Antibody Fv substitutions against a bacterial Lcl C-terminal domain-containing protein

This site on a bacterial Lcl C-terminal domain-containing protein posed a mixed chemical problem. It presented many tyrosines, whose rings invite packing while their hydroxyls need polar partners, interspersed with acidic side chains and an arginine. A binder had to cover the rings without leaving buried polar groups unpaired.

Target sequence: MEERFIVEKDKVVLDKQTGLMWQRGASTDRIVWKDGFEYIQKLNADNFGGYIDWRYPTKEELASLIVPDENRISGLYIDPVFEKQRNCWSSTQCEGHGHQACYADFYYGDMYVVEENYANFFVRAVRTGNGD

Starting Fv: VH: EVQLVQSGAEVKKPGSSVKVSCKASGGTFSKAVISWVRQAPGQGLEWMGVIILIFGKINYAQKFQGRVTITADESTSTAYMELSSLRSEDTAVYYCARDLEIGYIILALYYWGQGTLVTVSS VL: NFMLTQPHSVSESPGKTVTISCTRSSGSTKRPNFQWYQQRPGSAPTTVIYDNSERPSGVPDRFSGSIDSSSNSASLTISGLKTEDEADYYCQSSNLKKYTVVFGGGTKLTVL

This is the structural model for those sequences.
Amino acid sequence: MEERFIVEKDKVVLDKQTGLMWQRGASTDRIVWKDGFEYIQKLNADNFGGYIDWRYPTKEELASLIVPDENRISGLYIDPVFEKQRNCWSSTQCEGHGHQACYADFYYGDMYVVEENYANFFVRAVRTGNGD
Amino acid sequence: EVQLVQSGAEVKKPGSSVKVSCKASGGTFSKAVISWVRQAPGQGLEWMGVIILIFGKINYAQKFQGRVTITADESTSTAYMELSSLRSEDTAVYYCARDLEIGYIILALYYWGQGTLVTVSS
Amino acid sequence: NFMLTQPHSVSESPGKTVTISCTRSSGSTKRPNFQWYQQRPGSAPTTVIYDNSERPSGVPDRFSGSIDSSSNSASLTISGLKTEDEADYYCQSSNLKKYTVVFGGGTKLTVL
Repeated sequence: MEERFIVEKDKVVLDKQTGLMWQRGASTDRIVWKDGFEYIQKLNADNFGGYIDWRYPTKEELASLIVPDENRISGLYIDPVFEKQRNCWSSTQCEGHGHQACYADFYYGDMYVVEENYANFFVRAVRTGNGD
Repeated sequence: EVQLVQSGAEVKKPGSSVKVSCKASGGTFSKAVISWVRQAPGQGLEWMGVIILIFGKINYAQKFQGRVTITADESTSTAYMELSSLRSEDTAVYYCARDLEIGYIILALYYWGQGTLVTVSS
Repeated sequence: NFMLTQPHSVSESPGKTVTISCTRSSGSTKRPNFQWYQQRPGSAPTTVIYDNSERPSGVPDRFSGSIDSSSNSASLTISGLKTEDEADYYCQSSNLKKYTVVFGGGTKLTVL
């Protein structure tokens, strides 16, 4: 009956299941992992969606967006209210040689690791919703 | 363009070892993902293991664990596969193959070396 | 720990379309990954499909790859068959968490 995701102002998605609020889109370009922190700073400086407390999602937060069944239209394991970025960084560094960070692949529907400077992925910002 | 050039054919006696080289050109060798695959005469492809240089990780197929050693020399952009305690059933063409460099790992053996025939006979 | 199953052989006439199947015995509850290789007699394998449906540069567009996530399977489709397509075809899939690679047994394509 209840929709899990509520879109606000075409820019922001409230996840009623987790209480998290997400950027509907992501960074304009794919970026190296460490540049995601600068992206978040810019997003807050711009008051994106009217908010200033955006953050770089953890592995667990980002994984919460992965759904059990692929969407038939997008072919992605994420709710279609989100823009169709395939790969998104998490802020979580994973144990390994060569400084590895965790990311989501919504085409394969799982979390993976890669060397931080090898890959360029999108960043989709998150914030803790206030329940308002 | 990535190219893989392997060492020449070898004839070995049972009980000995063989070390096959795979020199890579193109791409960035420090980011390479290189698998070794063999094919016995008239048989299918058989994966032996992978070296993931960007992670510093090596993983072997269970069948070859304890007999195969995969290494790399970054200064010469060359990967190596050494198979010990050779038997006649190890007679095969040995291939190296490299994953596509696309900013994440898919373990797709995209680029193939020309193959190295190893014959084990007494 | 999974296996890939392919038909041992398929045949079809020049100009026609053939589909070679590959089924993964177990593994992911989500989208599997598949690659396809062509091997002509006496030659090294060459990649004809990677990442389920992507075609390397230089591979004709009459080669196409598809998957069916619900059946854990992939198909290589070759349309407009040519005698030069006569080869062995291998599917391959990987465990991207454990970094292991599995090949199918191969399919001999005969163009009659």

All structures and binding outcomes here were predicted by computer, and none was measured. Numbering runs sequentially along each chain rather than following an antibody scheme, and binder residues are labelled heavy or light. Each variant was compared with its parent sequence, the best design at that point.

1. Light N33W and N52Y replaced a CDR-L1 asparagine resting against target Tyr108 and a CDR-L2 asparagine hydrogen-bonded to target Tyr107. The variant behaved as a compromised binder in the prediction and was dropped. Both rings kept those contacts and light Tyr52 added packing on target Tyr107, but light Lys30 left target Pro68. The extra bulk may have shifted CDR-L1, though neither substitution was tested alone.

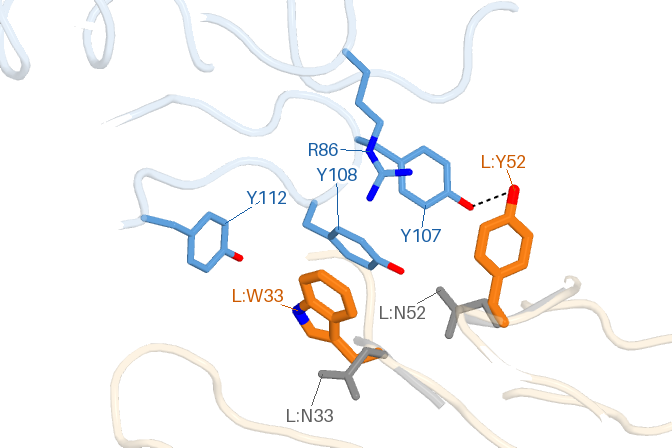
Light N52Y and N33W near target Arg86, Tyr107, Tyr108 and Tyr112, with old side chains gray, new ones orange and target residues blue. Dashes in these pictures mark polar contacts in a single prediction; the text goes by what most predictions agree on, which may be fewer bonds.

2. Heavy G103D changed a CDR-H3 glycine that only grazed target Val114, Tyr118, Ala119 and Phe121. With it introduced, predicted affinity rose, and the variant became the parent sequence. The aspartate packed against target Ala119 and Phe121, while heavy Phe55, heavy Tyr104 and light Leu96 gained contacts with target Glu115, Arg86 and Tyr108, respectively. A short side chain probably filled spare room and steadied the loop.

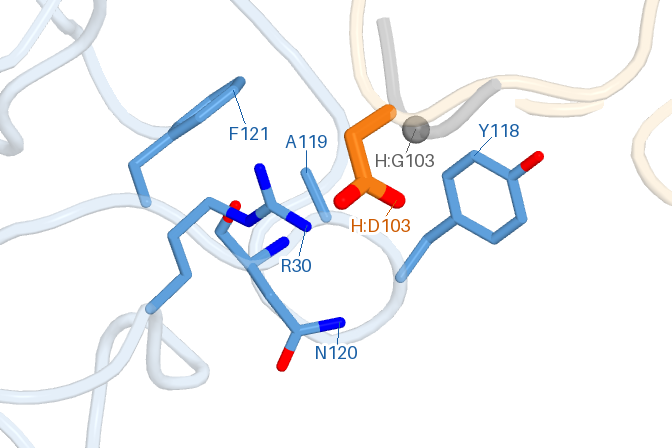
Heavy G103D beside target Tyr118, Ala119 and Phe121.

3. Light Y99H altered a CDR-L3 tyrosine in marginal contact with target Val113. The variant was predicted to bind about as well as the parent sequence and was not kept. Histidine made no lasting contact, suggesting that this position contributed little.

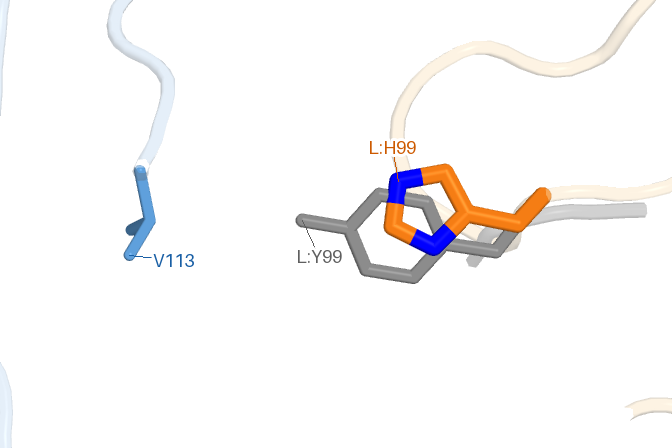
Light Y99H with target Val113.

4. Heavy F55Y came with light E54K. The CDR-H2 phenylalanine lay against target Gln100, Val113, Val114 and Glu115, whereas the CDR-L2 glutamate had no consistent target partner. My reading of the prediction was that the pair left binding unchanged, and the parent sequence stayed. The tyrosine lost target Val113 but hydrogen-bonded to the Glu115 backbone, and the lysine brought positive charge near target Arg86. These effects may have cancelled, or each may have been small.

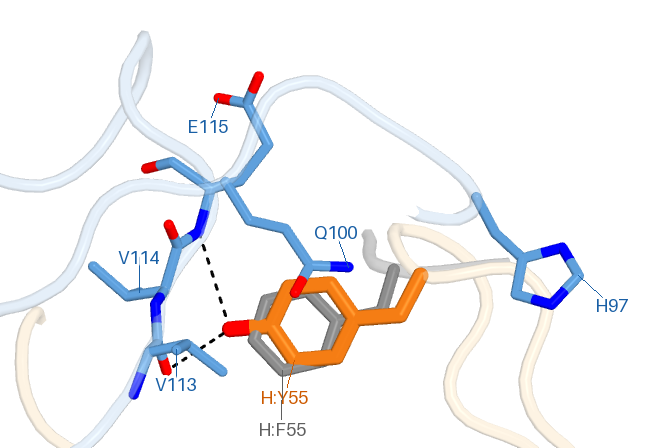
Heavy F55Y among target Gln100, Val113, Val114 and Glu115.

5. Light L96Y replaced a CDR-L3 leucine touching target Tyr108 and Tyr112. It was modelled as a poorer binder and set aside. The new ring touched the same tyrosines, but light Lys97 lost a hydrogen bond to the target Met111 backbone. A broad, rigid side chain may have nudged its neighbour out of place.

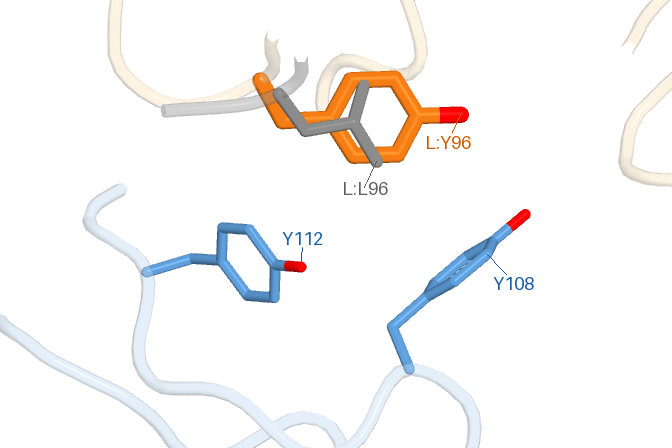
Light L96Y next to target Tyr108 and Tyr112.

6. Heavy I105D and light K30N changed a CDR-H3 isoleucine lacking stable target contact and a CDR-L1 lysine lying against target Pro68, Tyr77 and Gly109. Computed affinity fell sharply, and both were discarded. The complex could not be modelled reliably, so no new contacts were available to explain the loss or assign it to either substitution.

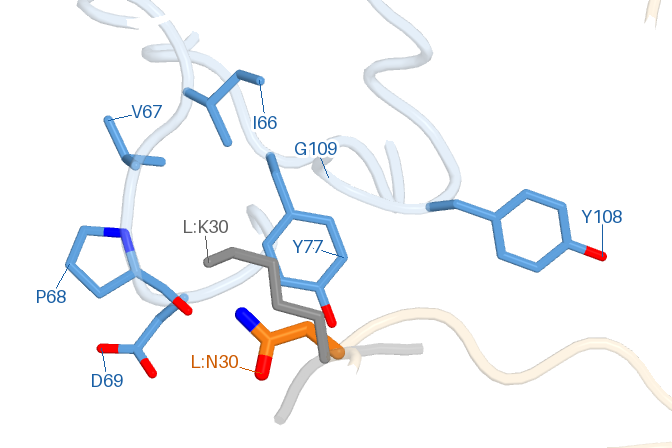
Light K30N, overlaid on the parent sequence's pose, near target Pro68, Tyr77 and Gly109.

7. Heavy Y104T accompanied light L96R. The CDR-H3 tyrosine contacted target Phe121 and Arg86, hydrogen-bonding to the latter, and the leucine touched target Tyr108 and Tyr112. This variant was expected to bind more avidly than the parent sequence, and both substitutions were carried forward. Threonine packed against target Tyr103 and Phe121. Arginine retained contact with target Tyr112 while adding a hydrogen bond to Tyr103 and a salt bridge to Asp105. Its long, flexible chain plausibly reached polar partners that leucine and tyrosine had missed, although the threonine may have contributed too.

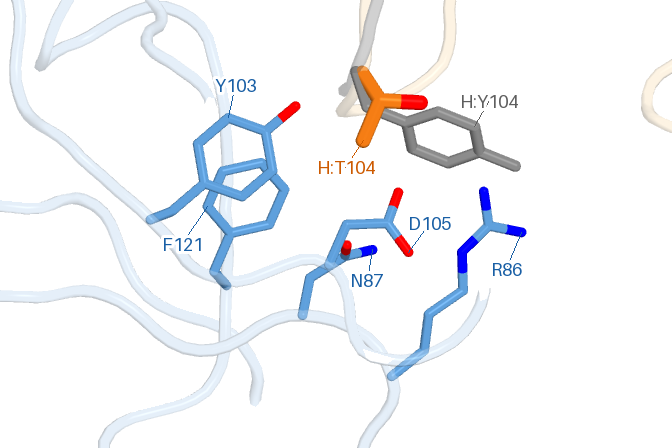
Heavy Y104T with target Arg86, Tyr103, Asp105 and Phe121.

8. Light R31E reversed a charge in CDR-L1. The arginine formed a salt bridge with target Glu70, hydrogen-bonded to the Gly75 and Tyr107 backbones, and lay against Tyr77, Tyr107 and Tyr108, while its own backbone bonded to Tyr77. The prediction suggested greatly weakened binding, so arginine stayed. Glutamate still engaged target Tyr77 and Tyr108, but lost both bonds to the target backbone and sat near the negative Glu70. Repulsion probably compounded the loss of that network.

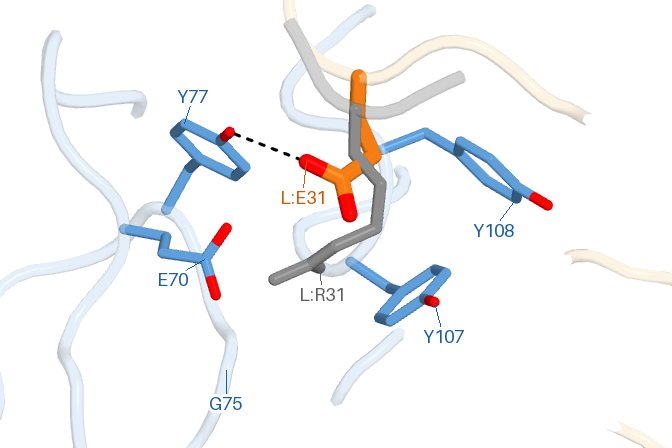
Light R31E among target Glu70, Gly75, Tyr77, Tyr107 and Tyr108.

9. Light Y99W enlarged the tyrosine that brushed target Val113. In the model it behaved as a binder equivalent to the parent sequence and was not adopted. Like histidine, tryptophan found no persistent partner, consistent with a position at the interface's edge.

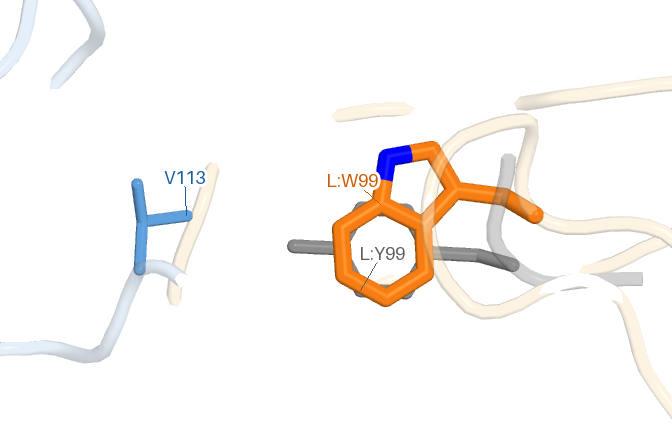
Light Y99W with target Val113.

10. Light N52D and R96L changed the asparagine bonded to target Tyr107 and reverted the arginine engaging target Tyr103, Asp105 and Tyr112. With both introduced, modelled affinity fell, and the parent sequence stood. The aspartate bonded to target Tyr107 and Tyr108, but leucine gave up the arginine's polar contacts. Light Asp51 also lost its salt bridge to target Arg86 and its packing on Tyr108, and light Lys30 left target Pro68. Two missing salt bridges offered a likely explanation, without separating the substitutions' effects.

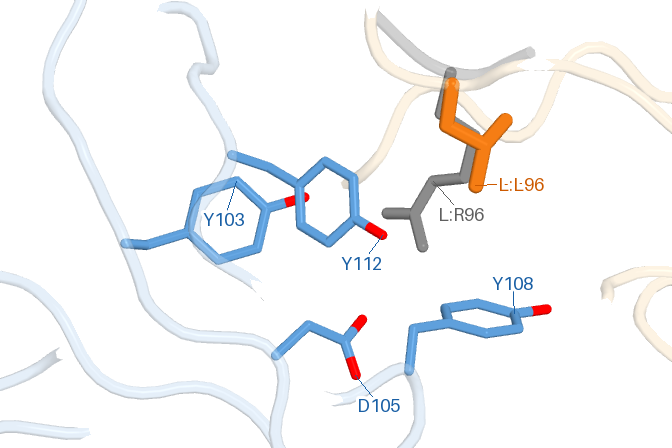
Light R96L near target Tyr103, Asp105, Tyr108 and Tyr112.

11. Heavy D103M and light K97Y replaced the aspartate against target Ala119 and Phe121 and a CDR-L3 lysine that paired with target Asp110 and touched Tyr112. The variant was predicted to bind far less avidly and was rejected. Methionine kept only target Ala119, while tyrosine packed against and hydrogen-bonded to target Asp110 and Tyr112. Neutral hydrogen bonds may have replaced the salt bridge poorly, and methionine may also have disturbed CDR-H3.

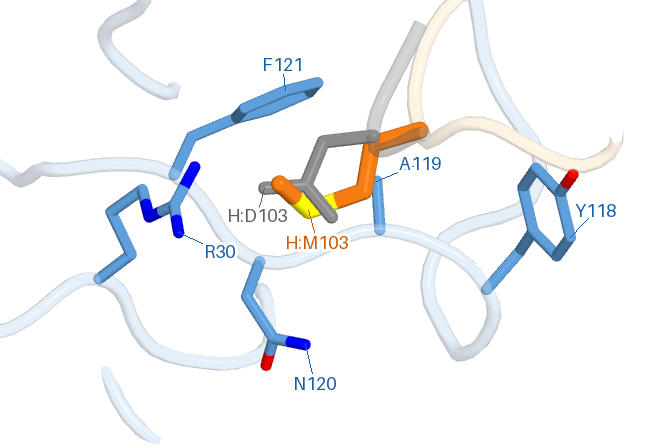
Heavy D103M beside target Tyr118, Ala119 and Phe121.

12. Heavy D99N and I102G altered CDR-H3, where the aspartate had no regular target contact and the isoleucine skimmed target Tyr118. Judging by the prediction, the pair strengthened binding, and both entered the parent sequence. Target Tyr118 now hydrogen-bonded to heavy Asn99 and to the backbones of heavy Leu100, Gly102 and Asp103. Heavy Lys31 also bonded to the target Asn117 backbone. In exchange, heavy Asp103 left target Ala119 and Phe121, and heavy Ile54 left target Glu115. Together, the substitutions probably let the loop settle around target Tyr118.

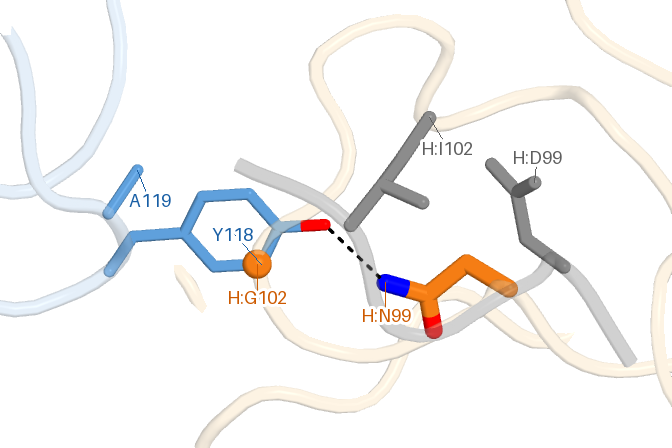
Heavy I102G and D99N with target Tyr118 and Ala119.

13. Light D51Y and K97L removed two charges. The CDR-L2 aspartate paired with target Arg86 and hydrogen-bonded to Tyr108, while the lysine engaged target Asp110, Tyr112 and the Met111 backbone. The variant was computed to be a severely compromised binder and was dropped. No trustworthy binding arrangement emerged. Removing two salt bridges was a plausible cause, but their individual importance remained unresolved.

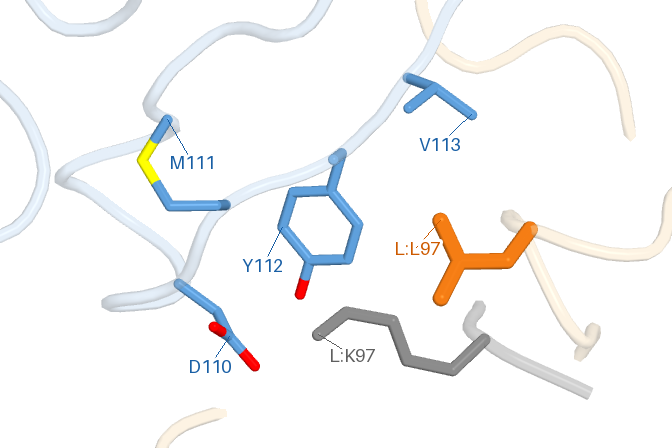
Light K97L near target Asp110, Met111 and Tyr112.

14. Heavy D103L replaced the aspartate whose only steady contact now ran from its backbone to target Tyr118. Predicted affinity dropped steeply, and aspartate was retained. Leucine held no stable contact, heavy Asn99 and Leu100 lost their bonds to target Tyr118, and heavy Lys31 lost its bond to target Asn117. New packing elsewhere on target Tyr108 and Tyr112 did not compensate. Aspartate probably supported a loop shape that larger hydrophobic side chains did not, which also fitted the methionine variant.

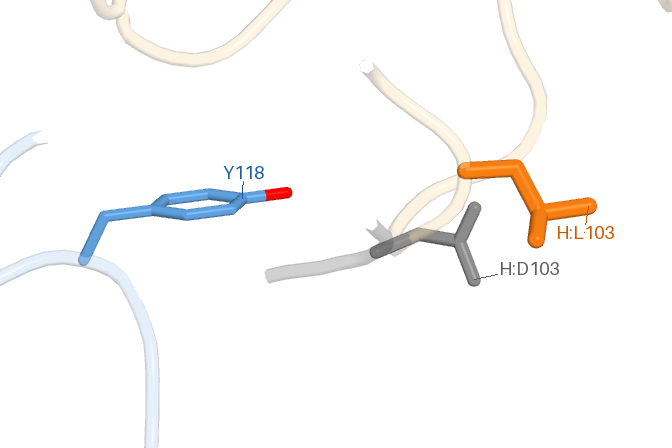
Heavy D103L with target Tyr118.

The best design overall was variant 12, carrying heavy D99N, I102G, G103D and Y104T plus light L96R. It was predicted to bind far better than the starting Fv, with a confidently modelled interface.

Final Fv: VH: EVQLVQSGAEVKKPGSSVKVSCKASGGTFSKAVISWVRQAPGQGLEWMGVIILIFGKINYAQKFQGRVTITADESTSTAYMELSSLRSEDTAVYYCARNLEGDTIILALYYWGQGTLVTVSS VL: NFMLTQPHSVSESPGKTVTISCTRSSGSTKRPNFQWYQQRPGSAPTTVIYDNSERPSGVPDRFSGSIDSSSNSASLTISGLKTEDEADYYCQSSNRKKYTVVFGGGTKLTVL

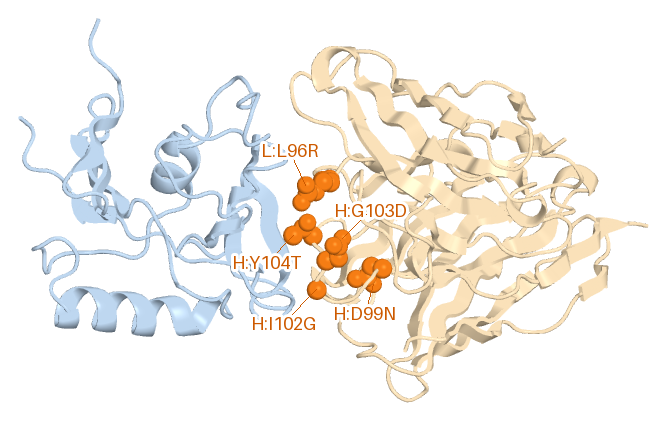
The final complex, with the target pale blue, the binder pale orange and side chains that differ from the start as orange spheres.

On the light chain, the predictions favored complementary charges among the target's tyrosines: light Arg31 opposite target Glu70, light Asp51 opposite target Arg86, light Arg96 opposite target Asp105, and light Lys97 opposite target Asp110. Only the first pairing was probed by a single substitution. On the heavy chain, they favored a CDR-H3 that offered hydrogen bonds to target Tyr118, with a neutral amide at 99, glycine at 102 and aspartate at 103. Alongside, the compact heavy Thr104 met target Tyr103 and Phe121, and an aromatic ring at heavy 55 covered target Gln100 and Val114.

The predictions disfavored an acid at light 31, tyrosine at light 96, large rings at light 33 and 52 together, bulky hydrophobic residues at heavy 103, and heavy I105D combined with light K30N. Exchanging rings at light 99 made little difference, whereas every variant that removed a light-chain salt bridge was predicted to bind more weakly.